# Mutating a helical minibinder against a bacterial monooxygenase

The starting design was a 93-residue minibinder that rested its second and third helices against a bacterial antibiotic biosynthesis monooxygenase.

Target sequence: MERPVILERAIFAIKPGQAKDFEAAFAKAGPLIRAAKGCVQADMRPGIENPDSYILLVLWESVDDHMKGFRESPAFTEWRALLGPHFASPPAMEHYAEPL

Starting binder sequence: RLSEEELIEKLSALEREVRALLARGRRLYGGAGEEFRRFIRDSQDFVAAARRQVDEVLARSSNGQYRRYHLLDAIDRLRDVRRDAIAAIRALQ

Modelled complex:
Amino acid sequence: MERPVILERAIFAIKPGQAKDFEAAFAKAGPLIRAAKGCVQADMRPGIENPDSYILLVLWESVDDHMKGFRESPAFTEWRALLGPHFASPPAMEHYAEPL
Amino acid sequence: RLSEEELIEKLSALEREVRALLARGRRLYGGAGEEFRRFIRDSQDFVAAARRQVDEVLARSSNGQYRRYHLLDAIDRLRDVRRDAIAAIRALQ
Repeated sequence: MERPVILERAIFAIKPGQAKDFEAAFAKAGPLIRAAKGCVQADMRPGIENPDSYILLVLWESVDDHMKGFRESPAFTEWRALLGPHFASPPAMEHYAEPL
Repeated sequence: RLSEEELIEKLSALEREVRALLARGRRLYGGAGEEFRRFIRDSQDFVAAARRQVDEVLARSSNGQYRRYHLLDAIDRLRDVRRDAIAAIRALQ
């Protein structure tokens, strides 16, 4: 019997002219979150209408795996160091429950 | 572990410190060139955006874990701004 998963959705506004550098940084950062305990899947997608906007969609086994596990881990420190320099503003983040 | 009220105060104090640092950097070194001026502008805009996001989260949500996440995230990012601002200013001294 599979556990229900929850969805993290994060929106990243990227500094003008830095989208390519951000994508290169995510190539290094992606493995960090994908290896995190409770991370089922993580996908980063560039916006079509606004190419400097990105959406990160992560399936977690629980909110605590994200917010207490990953967020408080050494991997998150590296994640922040890699991605943070490219942010025009703090990521907009929220969680959604399991699918209906 | 800090309470939500302690985190709110910690964020507010850090925000004041960072705003003052950026304002001082602009006043003393704004003539150094366009790259430094852009850095200050971007940093000031980032600080303002961080404050707006936290205010919105606290106004719209009663979920303690969610509120705590955004307070901690803002604190961490403002610490990054502070570190980068100090380094940028020192490079001009």

Helix 2 lay along the target loop running from Phe87 to Pro91. Helix 3 reached that loop, the adjoining strand at Met93 and Glu94, and a helical surface bearing Asp64, Met67, Arg71 and Arg80. All structures and binding outcomes described here were computed, not measured. Each mutant was built on the best design so far, called the baseline, and compared with it.

## Phe46Met

Phe46, in binder helix 2, packed against the target's Phe87, Ala88, Ser89 and Pro90. Against the baseline, Phe46Met likely lost on binding. No reliable pose emerged. Methionine is hydrophobic but flexible, and may have been a poor substitute for a flat ring against this loop.

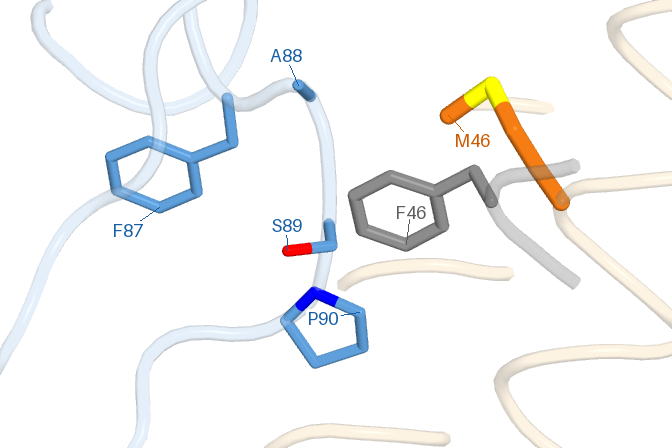
Phe46Met near target Phe87, Ala88, Ser89 and Pro90, with the old side chain gray, the new one orange and target residues blue. Here and below, any dashes link polar atoms that lie close in one sampled model; a bond that most other predictions lack is treated as absent in the text.

## Asp80Gln

The binder's Asp80, in helix 3, formed a salt bridge with the target's Arg80. Asp80Gln was expected to lower affinity sharply. The mutant could not be placed with confidence. Glutamine can form hydrogen bonds but has no charge, which suggested that the ion pair mattered.

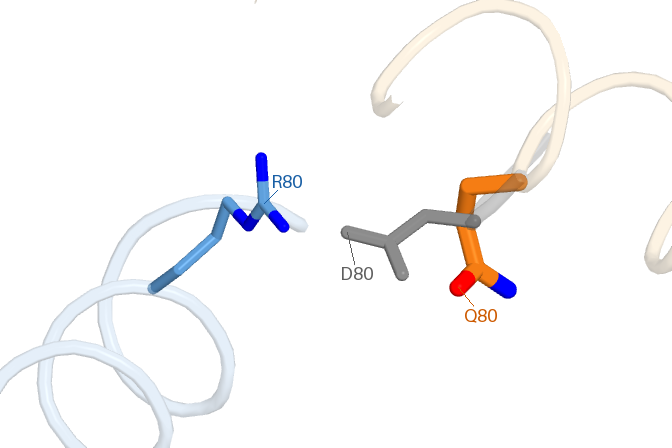
Asp80Gln beside target Arg80.

## Asp80Leu

The same aspartate, paired with target Arg80, was next changed to leucine. Under Asp80Leu, the interface was predicted to become much weaker. The pose was again uncertain. Polar and nonpolar replacements had fared alike, pointing to the lost negative charge as the common cause.

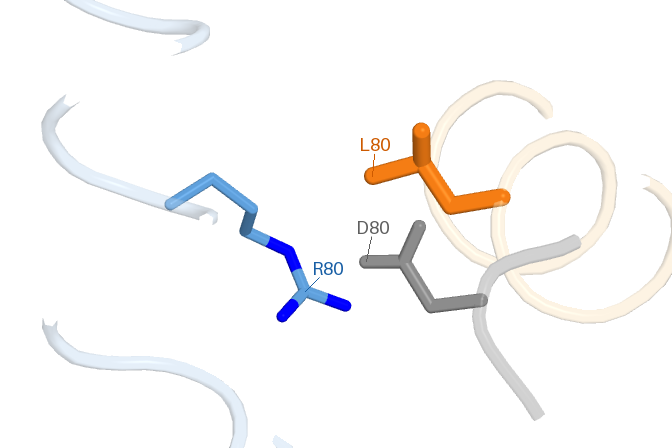
Asp80Leu beside target Arg80.

## Asp76Gln

Asp76, one turn earlier in binder helix 3, formed salt bridges with target Arg71 and Arg80 and also packed against the latter. The Asp76Gln mutant probably bound far worse, according to the prediction. It had no dependable pose, plausibly because a neutral amide could not balance two arginines.

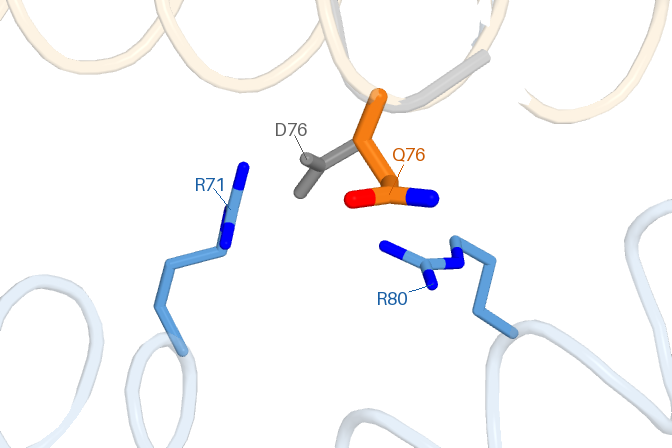
Asp76Gln, overlaid on the earlier design's pose, with target Arg71 and Arg80.

## Leu72Ile

Leu72, in binder helix 3, hydrogen-bonded through its backbone to target Arg71. Leu72Ile seemed to enhance predicted affinity greatly, and became the baseline. Yet isoleucine only grazed Arg71, and the binder's Tyr66 lost its hydrogen bond to the backbone of target Met93. The contacts did not explain the gain.

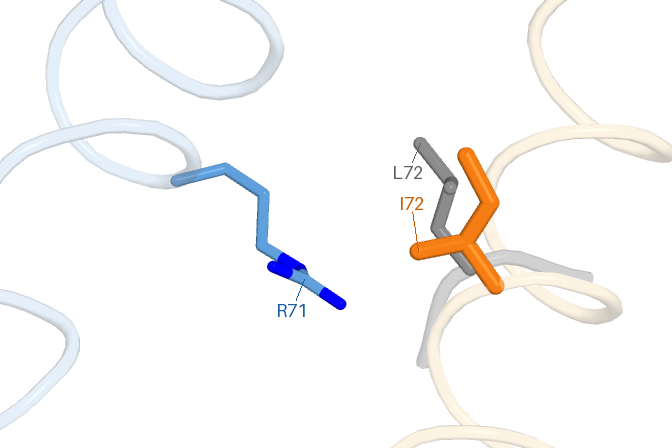
Leu72Ile beside target Arg71.

## Asp73Gln

The neighbouring binder residue, Asp73, made only glancing contact with target Arg71, Pro90 and Pro91. In the computation, Asp73Gln appeared to compromise binding severely. No convincing pose was found. Charges act over a distance, so the aspartate may have attracted the target's arginines without a close contact.

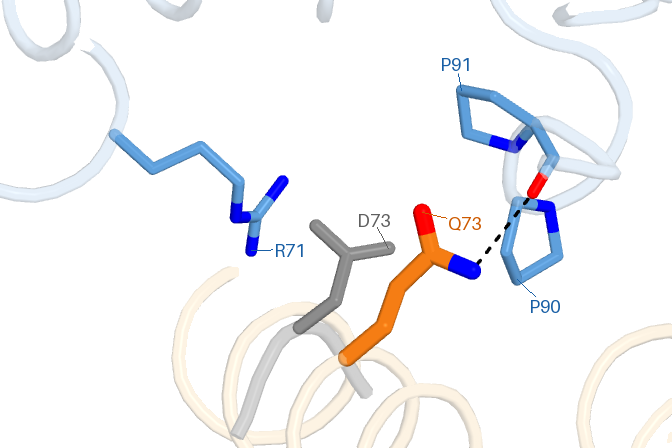
Asp73Gln near target Arg71, Pro90 and Pro91.

## Ala49Glu

Ala49, in binder helix 2, packed against target Ser89. Against the Ile72 baseline, Ala49Glu likely lost on binding by a wide margin. Its placement was unresolved. A long, charged side chain may have been hard to accommodate where a methyl group had met the loop.

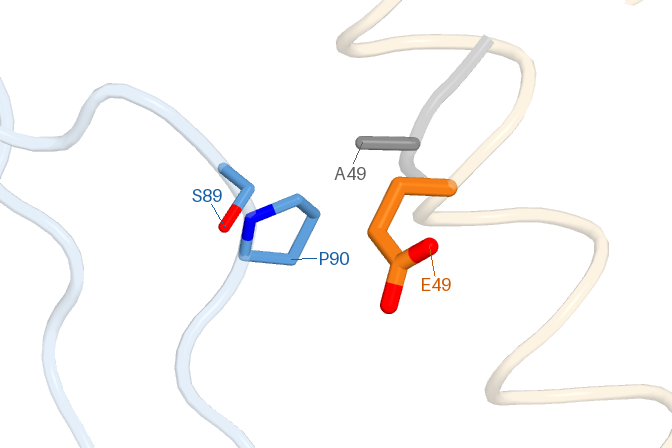
Ala49Glu near target Ser89 and Pro90.

## Ala49Ser + Tyr66Phe

This mutant altered both Ala49, against target Ser89, and helix 3's Tyr66, against target Glu94. The pair was expected to reduce affinity substantially. It gave no trustworthy pose. One mutation added a hydroxyl and the other removed one, and their effects could not be separated.

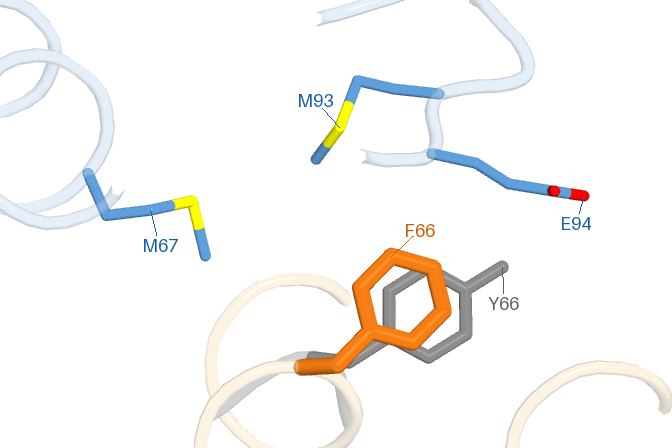
Tyr66Phe near target Met67, Met93 and Glu94.

## Gln65Leu

Gln65, early in binder helix 3, hydrogen-bonded to target Asp64 and packed against Met67. Under Gln65Leu, the modelled interface became far weaker. Leucine scarcely reached either residue, although the binder's Tyr66 regained its hydrogen bond and packing with target Met93. The likely cost was the loss of an amide able to donate a hydrogen bond to Asp64.

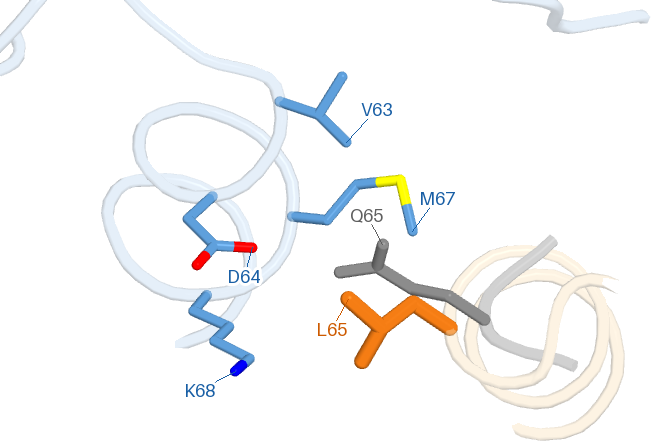
Gln65Leu near target Val63, Asp64, Met67 and Lys68.

## His70Tyr

His70, in binder helix 3, packed against target Met93 and hydrogen-bonded to its backbone. The His70Tyr mutant was predicted to bind better, and was carried forward with Ile72. Tyrosine kept the hydrogen bond, while the binder's Tyr66 recovered its own bond to that backbone and Asp73 gained a salt bridge with target Arg71. The larger ring may have seated the helix in a way that favored these neighbouring contacts.

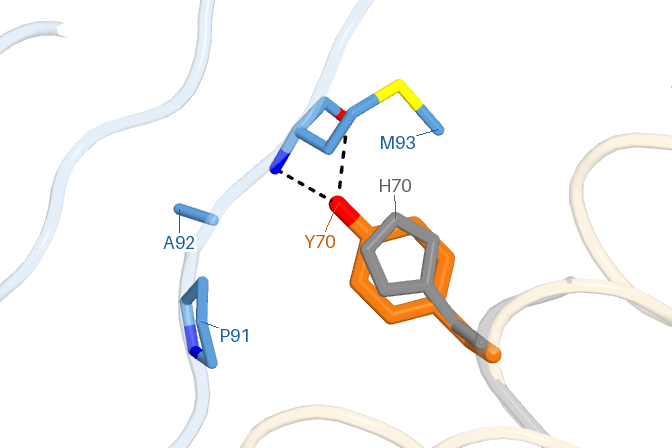
His70Tyr beside target Pro91, Ala92 and Met93.

## Arg77Lys

Arg77, in binder helix 3, packed against target Phe87, Pro90 and Pro91. Arg77Lys seemed to diminish affinity in the prediction. Lysine touched the same three residues, so the contacts offered no clear explanation. It retained a positive charge at a largely nonpolar site and may simply have filled the space less well.

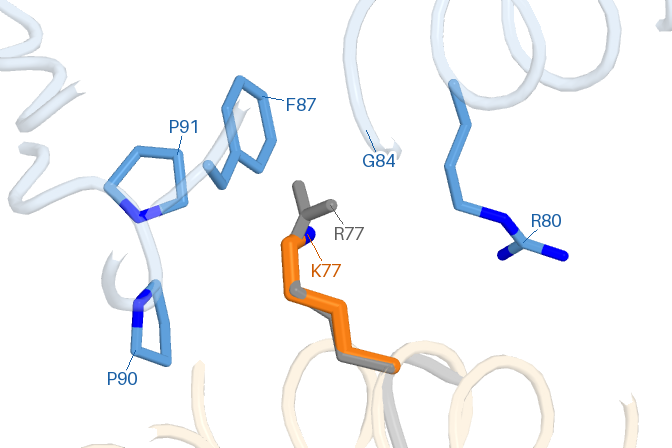
Arg77Lys among target Arg80, Gly84, Phe87, Pro90 and Pro91.

## Tyr66Lys + Asp73Gln

In the baseline, the binder's Tyr66 hydrogen-bonded to the target's Met93 backbone and packed against Glu94, while Asp73 paired with target Arg71. Mutating both appeared to compromise computed binding badly. The pose was left in doubt. An aromatic ring and a negative charge had gone together, and either loss could have contributed.

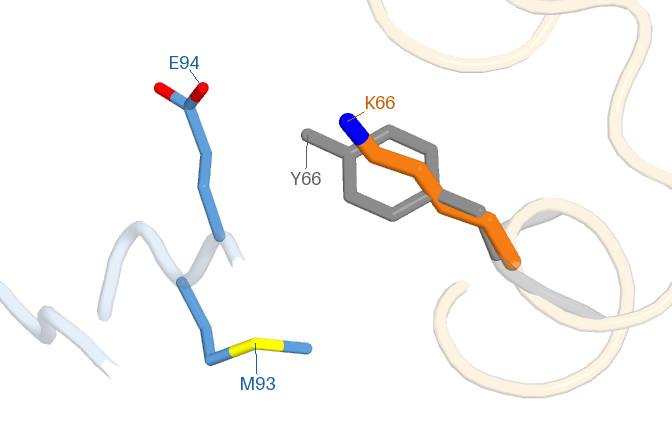
Tyr66Lys, overlaid on the earlier design's pose, with target Met93 and Glu94.

## Asp73Gln in the Tyr70 background

Here the binder's Asp73, with its salt bridge to target Arg71, was mutated alone. Against the baseline, Asp73Gln likely lost heavily on binding. Glutamine hydrogen-bonded to the backbone of target Pro91 instead. The binder's Gln65 lost its contacts with target Asp64 and Met67, and its Arg77 left Pro90 to lie against the like-charged target Arg80.

The aspartate thus seemed to help position the whole helix. Its mutation sufficed for a large predicted loss, leaving the separate effect of Tyr66Lys unknown.

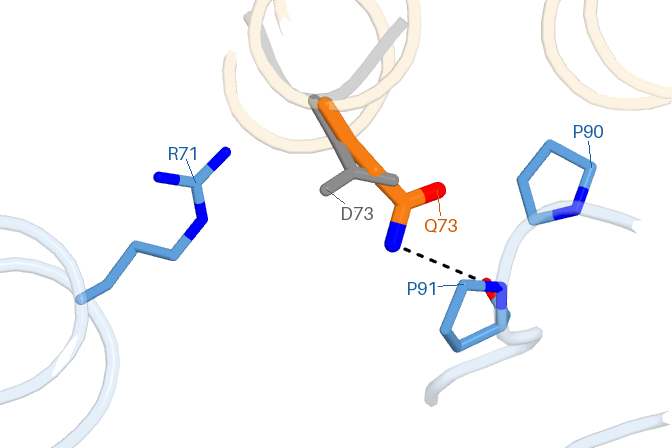
Asp73Gln near target Arg71, Pro90 and Pro91.

## Tyr70Lys

The binder's Tyr70 hydrogen-bonded to the backbone of target Met93. Tyr70Lys was expected to lower affinity steeply. No credible pose resulted. Histidine and tyrosine both offer a polar group on a rigid ring, which may have suited the strand better than a flexible, charged chain.

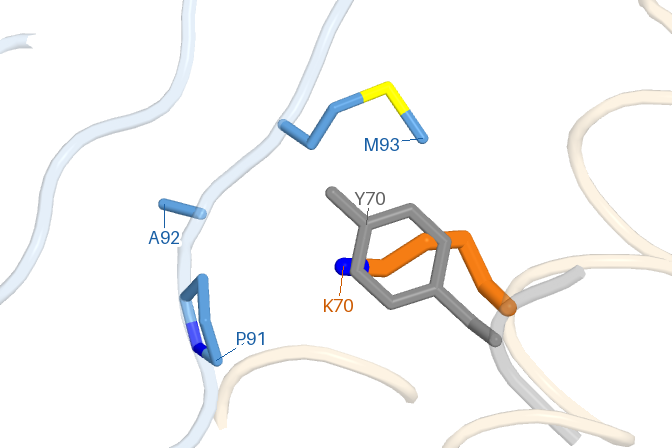
Tyr70Lys beside target Pro91, Ala92 and Met93.

## Gly25Ala + Arg77Leu

Gly25, in binder helix 1, had no persistent target contact, whereas Arg77 lay against target Phe87, Pro90 and Pro91. Under Gly25Ala + Arg77Leu, the interface was predicted to become stronger, and both mutations entered the baseline.

Ala25 also stayed clear of the target. Leu77 packed against target Arg80, Phe87 and Pro90, and the binder's Asp73 gained a salt bridge with Arg80. Meanwhile binder Ala49, Ala50 and Asp76 stopped packing against target Ser89, Pro90 and Arg80, respectively. Leucine may have helped by removing a positive charge near Arg80, which lysine had retained, and alanine may have stabilized helix 1. Neither was tested alone.

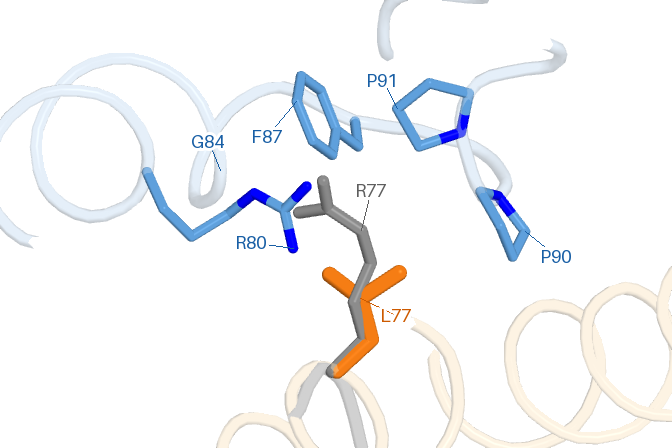
Arg77Leu among target Arg80, Gly84, Phe87, Pro90 and Pro91.

## Phe46Trp + Ala50Gln

In binder helix 2, Phe46 covered the target loop from Phe87 to Pro90, and Ala50 lightly touched Pro90. The Phe46Trp + Ala50Gln mutant probably bound much worse, as modelled. Trp46 only brushed target Ala88, and Gln50 only brushed Pro90. In helix 3, Tyr66 lost its packing against target Glu94, Tyr69 its packing against Met93, and Tyr70 its bond to the Met93 backbone. The added bulk may have displaced the binder, though neither mutation could be singled out.

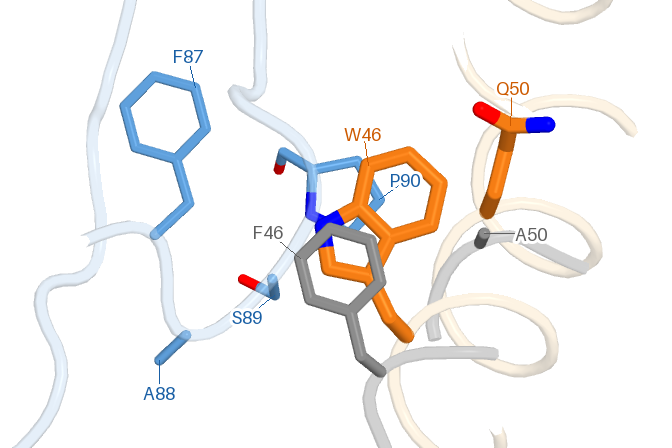
Phe46Trp + Ala50Gln near target Phe87, Ala88, Ser89 and Pro90.

## The resulting design

The best design carried Gly25Ala + His70Tyr + Leu72Ile + Arg77Leu. It had a confidently modelled interface and was predicted to bind far better than the starting design.

Final binder sequence: RLSEEELIEKLSALEREVRALLARARRLYGGAGEEFRRFIRDSQDFVAAARRQVDEVLARSSNGQYRRYYLIDAIDLLRDVRRDAIAAIRALQ

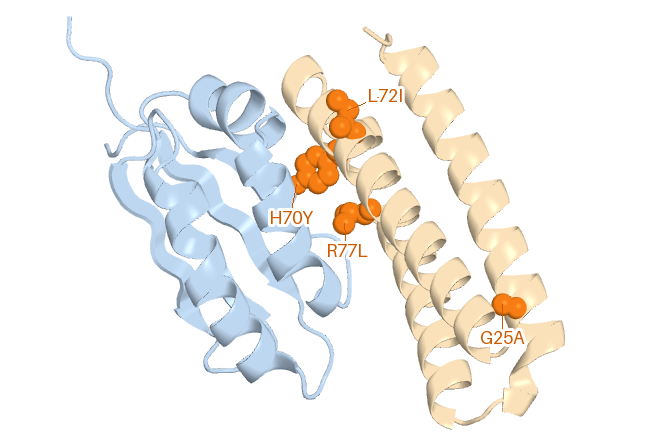
The whole final complex, with the target pale blue, the binder pale orange and side chains differing from the start as orange spheres.

## What the predictions favored

The target's Arg71 and Arg80 called for negative charge on binder helix 3. In the final design, Asp73 paired with both and Asp76 with Arg71. Binder Asp80 no longer made a steady contact, but had resisted replacement in the starting design.

Along the target's strand, the predictions favored polar aromatic residues: binder Tyr66 and Tyr70 hydrogen-bonded to the Met93 backbone, while Tyr69 packed against target Met67, Arg71 and Met93. Binder Gln65 supplied an amide for target Asp64. The target loop was best matched by binder Phe46, with a small Ala49 nearby, Gln53 bonded to the Pro91 backbone, and a nonpolar Leu77, whose benefit was seen only together with Ala25. Isoleucine was preferred to leucine at binder position 72, for reasons that remained unclear.

The binder changes to avoid, by these predictions, were neutralizing any of the three aspartates, placing lysine at 70 or 77, leucine at 65 or glutamate at 49, and exchanging Phe46 for methionine or, at least alongside Gln50, for tryptophan.